# Side-chain replacements in a minibinder against a beta-lactamase

The target was a beta-lactamase from Paenibacillaceae.

Target sequence: MRISERIFLVGSGKHGHEMTHRLDCNVYLLDGGSELALIDAGSGLAPDQIVANIERNGFDMTKVKKLLLTHVHGDHGGGAYFFHKEYGLEVIASTEATPWLERGDKEKTSIGAAIAAGVYPEDYHYPPCPVARSVSEGDRISVGELELEVLETPGHSRGHVSFVLEHDGVRTLFAGDVVFAGGKVVIQNIWDCFIGEYADSLDKLSRRRFDRLFSGHGPFLLSEAWRHIELADAAFKRLDIPPNL

Starting binder sequence: MLSRSKNGLLSPEDEEEIKNVALQIAQLMKEEGKDSPEVKKVVESALESAVQKFPGPTKEEIRELAEEFARE

Folding the sequences together gives this model.
Amino acid sequence: MRISERIFLVGSGKHGHEMTHRLDCNVYLLDGGSELALIDAGSGLAPDQIVANIERNGFDMTKVKKLLLTHVHGDHGGGAYFFHKEYGLEVIASTEATPWLERGDKEKTSIGAAIAAGVYPEDYHYPPCPVARSVSEGDRISVGELELEVLETPGHSRGHVSFVLEHDGVRTLFAGDVVFAGGKVVIQNIWDCFIGEYADSLDKLSRRRFDRLFSGHGPFLLSEAWRHIELADAAFKRLDIPPNL
Amino acid sequence: MLSRSKNGLLSPEDEEEIKNVALQIAQLMKEEGKDSPEVKKVVESALESAVQKFPGPTKEEIRELAEEFARE
């Protein structure tokens, strides 16, 4: 599904467009011309459905070179090893989340808690995945003609990052799960979800004027994304909690 | 509701998934405005994706459901 000139939605589960496995996040394909990248990897439960969507949009999987992870929750990082192993994608994750992805750490990724809560099948496997590059605040990632800036955006989880694309005068935020349309958030009772870190991340994001918002779930925004970010930031600044997604 | 769902031709799971797709399109229409040329292109792309996955409903039926949700 094309959503802009160079951006495609190729995976989405039950909290999105129902394109792929129901446990998948929104998975974005970036068309950098000579090189393509994925942002997030889905759950790994039906990653062939994501591949089929990429190919249906006329893209060659041999040109998909990079996998950029916003965070390592099961619906975002669970498919990472499939893309690394089957297609040789260079997996890029935050410095903090790298050891958790490399070990398939059930506790640090909160997969153990999610299985126990019945969200994932009891036999769900989070495969250990090699990380080719670890990234931190202000790092730059090239995707052919495109360049992404890394912002550290914890609160939803530790090691959470967002990616900023500035292209043709348009500023796009690939938010992961830090912020959503309508100024919504995702706060969960897990070991690494902290409201203070969340508020600091929204303050950071509010200092930039984003035109587009491509979040890990729900609808994406094609214009005036900064208004939605301001709703969440304003709630935190008045010592309130934004609505959950 | 989809007319095919009234006849029980779709599984309950497919009906829920189709409703979720229509809600996502409706939220896009509410936030961006359904008359925007960019939004119309994206809505068409979403409808094409939905009918590839769900053989029962038409693009028009899903669009009408999304428009109904957008008016609430």
């Amino acid at each position: 599904m094309r959503i802009s000139e160079r951006i495609f939605l190729v995976g989405s589960g039950k909290h999105g467009h129902e394109m792929t496995h129901r446990l998948d996040c929104n998975v974005y394909l970036l068309d950098g011309g000579s090189e393509l990248a994925l942002i997030d990897a889905g759950s790994g439960l039906a990653p062939d459905q994501i591949v089929a969507n990429i190919e249906r949009n006329g893209f060659d999987m041999t040109k998909v070179k990079k996998l950029l992870l916003t965070h390592v929750h099961g619906d975002h990082g669970g498919g990472a090893y499939f893309f690394h192993k089957e297609y040789g994608l260079e997996v890029i994750a935050s410095t903090e989340a790298t050891p958790w992805l490399e070990r398939g750490d059930k506790e640090k990724t909160s997969i153990g808690a999610a299985i126990a809560a019945g969200v994932y099948p009891e036999d769900y496997h989070y495969p250990p995945c090699p990380v080719a590059r670890s990234v931190s605040e202000g790092d730059r990632i090239s995707v052919g003609e495109l360049e992404l800036e890394v912002l550290e955006t914890p609160g939803h989880s530790r090691g959470h990052v967002s990616f900023v694309l500035e292209h043709d005068g348009v500023r796009t935020l690939f938010a992961g799960d830090v912020v959503f349309a309508g100024g919504k958030v995702v706060i969960q009772n897990i070991w690494d979800c902290f409201i203070g870190e969340y508020a600091d991340s929204l303050d950071k994001l509010s200092r930039r004027r984003f035109d587009r918002l491509f979040s890990g779930h729900g609808p994406f925004l094609l214009s005036e994304a900064w208004r939605h970010i301001e709703l969440a930031d304003a709630a935190f600044k008045r010592l309130d909690i934004p609505p959950n997604l | 509701m989809l007319s095919r769902s009234k006849n029980g031709l779709l599984s309950p799971e497919d009906e829920e998934e189709i409703k979720n797709v229509a809600l996502q399109i409706a939220q896009l229409m509410k936030e961006e405005g359904k008359d925007s040329p960019e939004v119309k292109k994206v809505v068409e792309s979403a409808l094409e994706s939905a009918v590839q996955k769900f053989p029962g409903p038409t693009k028009e039926e899903i669009r009408e459901l999304a428009e109904e949700f957008a008016r609430e």

All structures and binding effects described here were computed, and none was measured.

## Trial 1: Val42Tyr

Val42Tyr was predicted to weaken binding greatly. Val42, on the binder's second helix, had nestled against the target's Ile3, Phe220 and Leu222. With tyrosine, no reliable binding arrangement emerged. The large ring probably did not fit this hydrophobic patch.

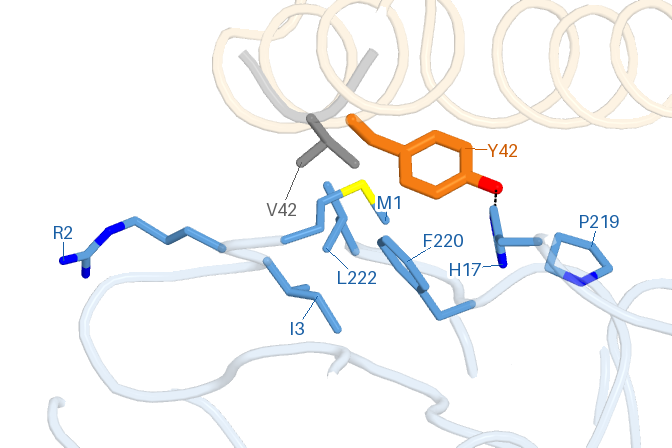
Val42Tyr near the target's Ile3, Phe220 and Leu222, with the old side chain gray, the new one orange and target residues blue. Dashes in these pictures mark polar contacts in a single prediction; a bond that most other predictions lack is treated as absent in the text.

## Trial 2: Gln52Lys

Gln52Lys, also on helix 2, was computed to be highly unfavorable. The glutamine had only grazed the target's Arg56, and the lysine variant could not be placed with confidence. Repulsion between two positive charges was a plausible cause.

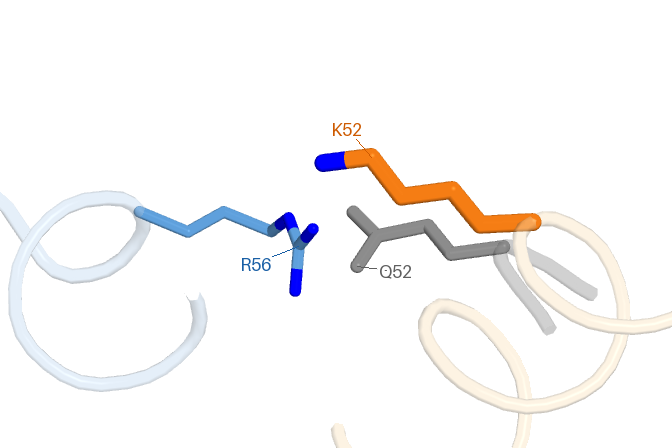
Gln52Lys overlaid on the earlier pose, beside the target's Arg56.

## Trial 3: Glu16Leu

On helix 1, Glu16Leu was expected to hurt badly. The glutamate had formed a salt bridge with the target's Arg22, which leucine could not supply. Losing that charge pair may have been why the binder's position became uncertain.

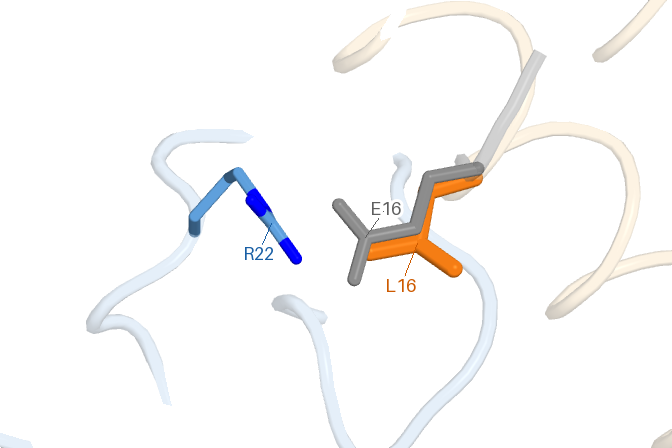
Glu16Leu overlaid on the earlier pose, beside the target's Arg22.

## Trial 4: Ser49Val

The Ser49Val variant was expected to be a much weaker binder. Ser49, on helix 2, had just brushed the target's Met19, and valine left the docking unresolved. So light a contact explained little, although a branched side chain might have crowded the site or suited the helix poorly.

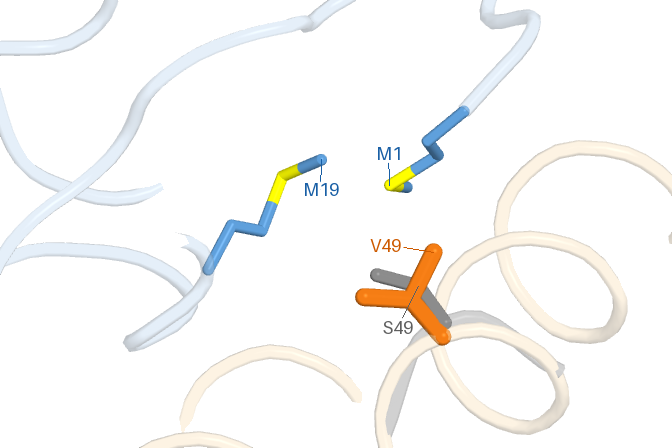
Ser49Val superimposed on the earlier pose, with the target's Met1 and Met19.

## Trial 5: Glu17Gln

Glu17Gln was predicted to strengthen binding. On helix 1, Glu17 had held its negative charge close to the target's Glu18. Glutamine kept that contact, added a hydrogen bond to Glu18 and also touched the target's Arg22. A neutral amide of similar size probably relieved the repulsion. This variant became the best design so far.

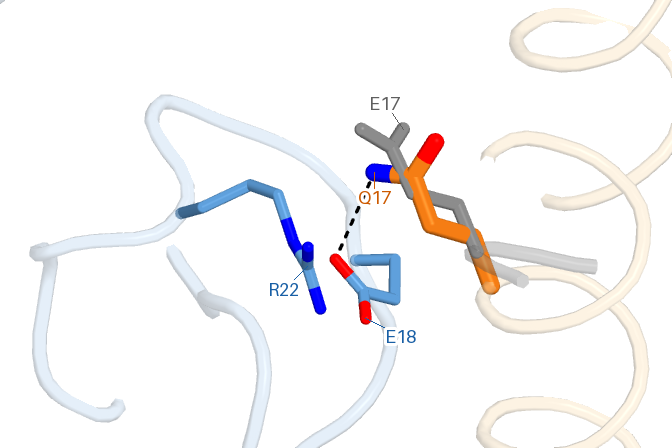
Glu17Gln with the target's Glu18 and Arg22.

## Trial 6: Pro57Ala

Added to that design, Pro57Ala was computed to be highly favorable. Neither residue at this loop position made steady contact with the target. Elsewhere, binder Asn20 gained contact with target Glu18, while binder Gln24 exchanged target Pro219 for Gly218. Removing proline's backbone constraint may have let the helices settle differently, but the contacts did not establish a cause. The replacement was carried forward with Glu17Gln.

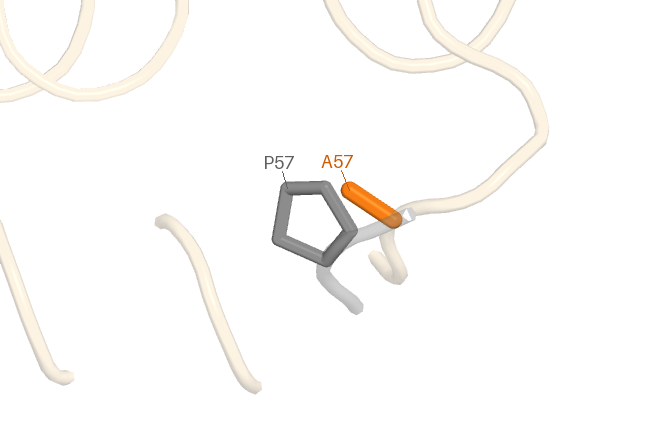
Pro57Ala, with no target residue near enough to be drawn.

## Trial 7: Ser45Glu

Ser45Glu was predicted to weaken binding relative to the best design so far. On helix 2, serine and glutamate alike lay against the target's Arg2 and hydrogen-bonded to its backbone. Binder Glu31 even gained a contact with target His228, so the contacts left the loss unexplained.

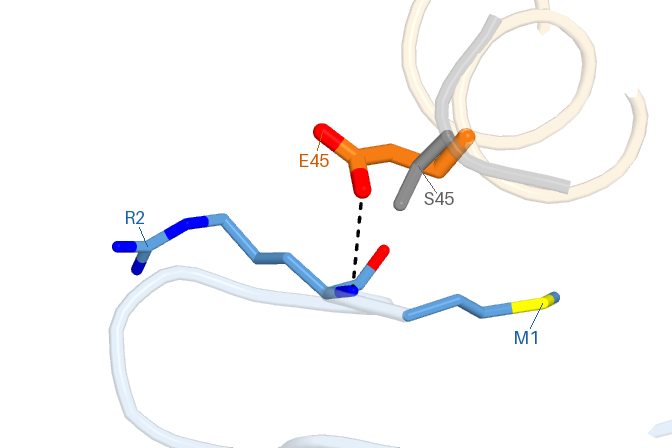
Ser45Glu with the target's Met1 and Arg2.

## Trial 8: Ser45Ala

At the same position, Ser45Ala was predicted to be severely damaging. Serine's hydrogen bond to the backbone of target Arg2 gave way to a complex too uncertain to interpret. Alanine was similarly small but lacked the hydroxyl, suggesting that small size alone was not enough.

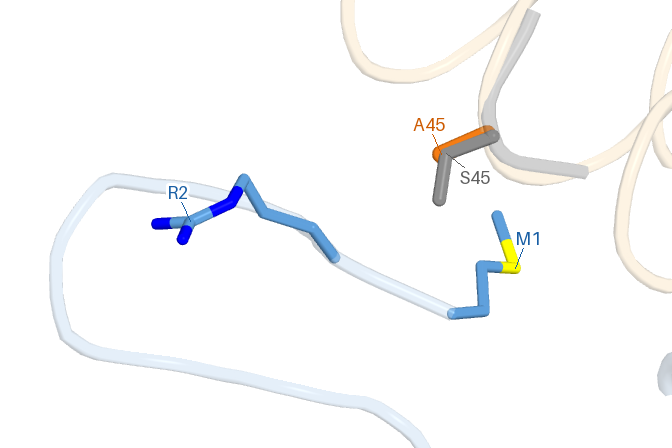
Ser45Ala overlaid on the earlier pose, near the target's Met1 and Arg2.

## Trial 9: Asn20Asp

A much weaker binder was expected from Asn20Asp. Asn20, on helix 1, had touched and hydrogen-bonded to the target's Glu18, whereas the variant had no dependable placement. Aspartate kept the shape but traded a hydrogen-bond donor for a negative charge, probably creating the kind of repulsion that Glu17Gln had seemed to relieve.

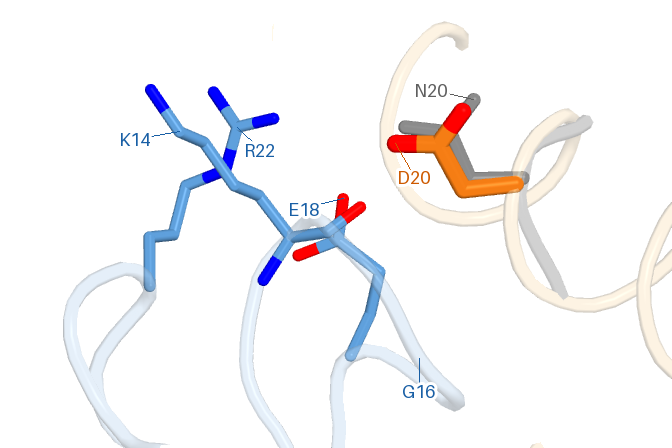
Asn20Asp superimposed on the earlier pose, with the target's Lys14, Gly16, Glu18 and Arg22.

## Trial 10: Glu32Phe

Glu32Phe was computed to be very unfavorable. Glu32, on helix 1, had rested against the target's Leu221 and Leu222, with hydrogen bonds to the backbone of Leu222 and Ser223 and to the Ser223 side chain. Phenylalanine yielded no trustworthy complex. Despite the neighboring leucines, this site appeared to depend on polar bonds that the ring could not make.

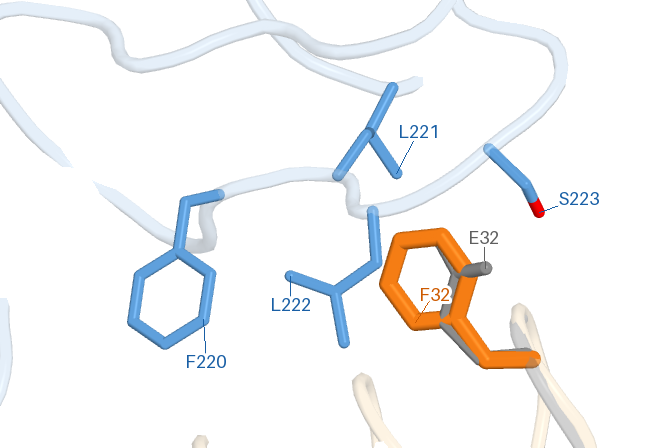
Glu32Phe overlaid on the earlier pose, beside the target's Leu221, Leu222 and Ser223.

## Trial 11: Glu38Tyr

Glu38Tyr was expected to hurt greatly. From helix 2, Glu38 had made a salt bridge with the target's Arg212 and leaned on its Leu222. With tyrosine, the binding geometry was in doubt. Lost charge, added bulk or both could have been responsible.

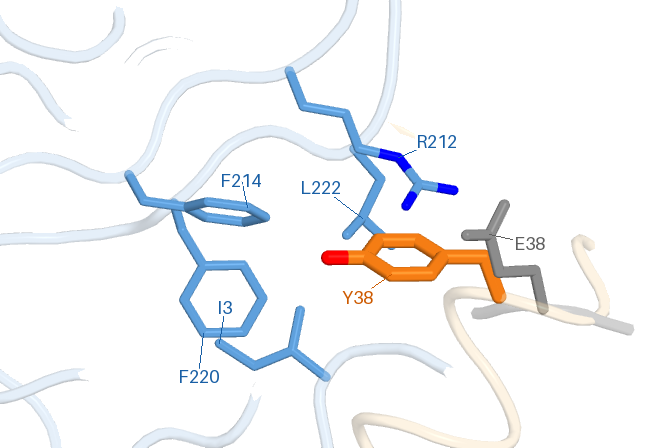
Glu38Tyr superimposed on the earlier pose, with target residues including Arg212 and Leu222.

## Trial 12: Phe54Met

The loop replacement Phe54Met was predicted to weaken binding sharply. Phenylalanine had only skimmed the target's Glu18, and methionine made no lasting contact. Binder Lys53 gained contact with target Met19, but binder Gln17 lost its hydrogen bond to Glu18, and binder Ser45 its packing against target Arg2. The ring may therefore have helped hold other interface residues in position.

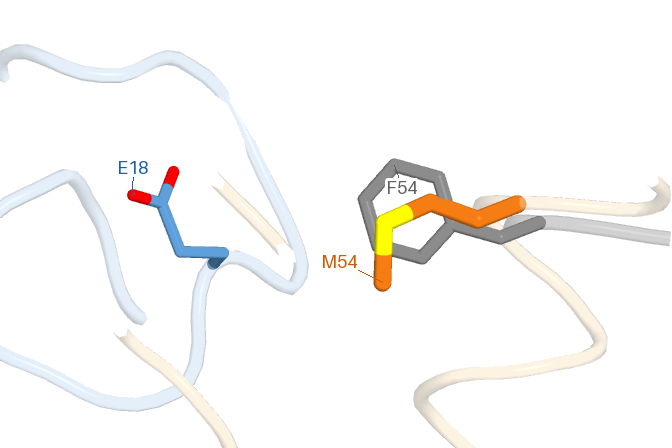
Phe54Met with the target's Glu18.

## Trial 13: Ser45Gln

Ser45Gln was predicted to be very damaging. Where serine had bonded to the backbone of target Arg2, glutamine gave no convincing bound structure. Taken with glutamate and alanine, this suggested that the site favored a side chain both short and polar.

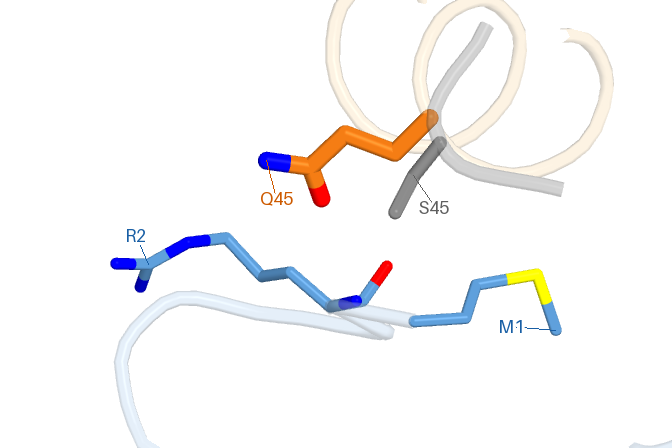
Ser45Gln with the target's Met1 and Arg2.

## Trial 14: Gln24Val

With Gln24Val, the design was expected to be a far weaker binder. Gln24 had extended from helix 1 to the target's Gly16, His17 and Gly218, and the variant's position could not be settled. Shorter, branched valine perhaps could not span those two target loops.

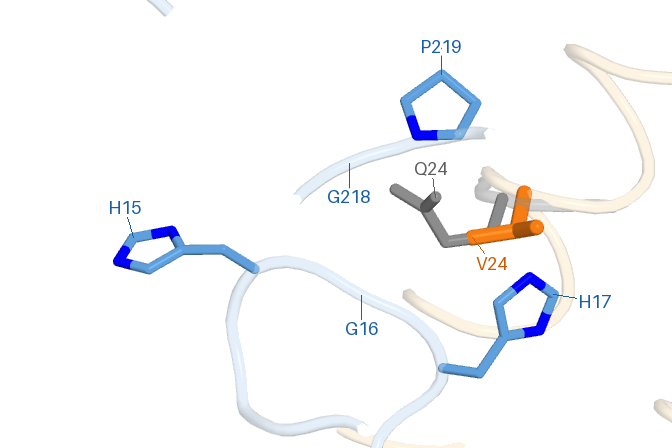
Gln24Val overlaid on the earlier pose, near the target's Gly16, His17 and Gly218.

## Trial 15: Gln27Phe

Gln27Phe, on helix 1, was predicted to be advantageous. Glutamine had touched only the target's Pro219, while phenylalanine also reached Ala181 and Leu221, a nonpolar surface that likely suited the ring. Binder Gln24 regained Pro219, and binder Glu31 left Leu221 to touch and hydrogen-bond to target His228. The replacement was kept.

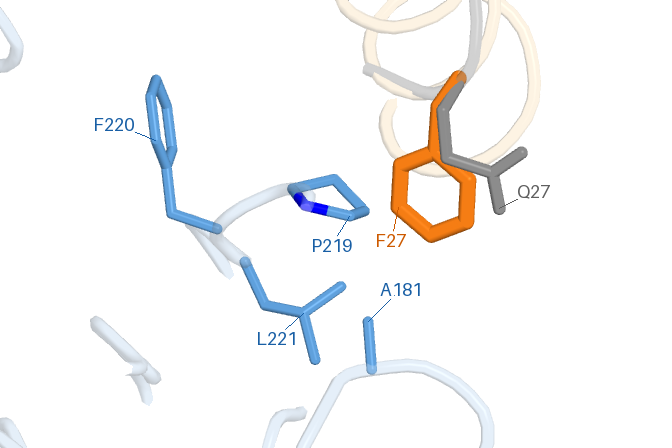
Gln27Phe with the target's Ala181, Pro219, Phe220 and Leu221.

## Glu17Gln, Gln27Phe and Pro57Ala together

The best design overall carried these three replacements and was predicted to bind far more strongly than the start.

Final binder sequence: MLSRSKNGLLSPEDEEQIKNVALQIAFLMKEEGKDSPEVKKVVESALESAVQKFPGATKEEIRELAEEFARE

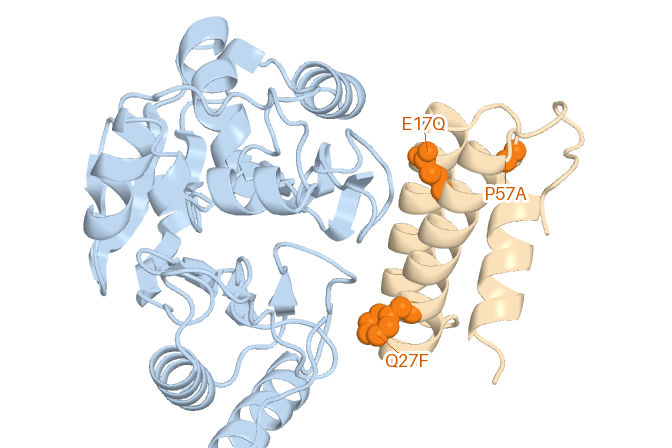
The final complex, with the target pale blue, the binder pale orange and the side chains of Gln17, Phe27 and Ala57 as orange spheres.

On binder helix 1, the predictions favored neutral amides at positions 17 and 20, facing target Glu18, a long polar glutamine at 24, and an aromatic ring at 27 against the nonpolar patch around target Pro219. They also favored glutamate at 16, initially paired with target Arg22, and at 32, bonded to target Leu222 and Ser223.

On helix 2, they favored Glu38 opposite target Arg212, compact Val42 against target Ile3 and Phe220, small polar serines at 45 and 49, and neutral Gln52 beside target Arg56. In the following loop, Phe54 and Ala57 were preferred, perhaps for indirect reasons.

The predictions argued against placing like charges near target Glu18 or Arg56, enlarging binder positions 42, 45 and 49, and trading salt bridges or hydrogen bonds for hydrophobic bulk.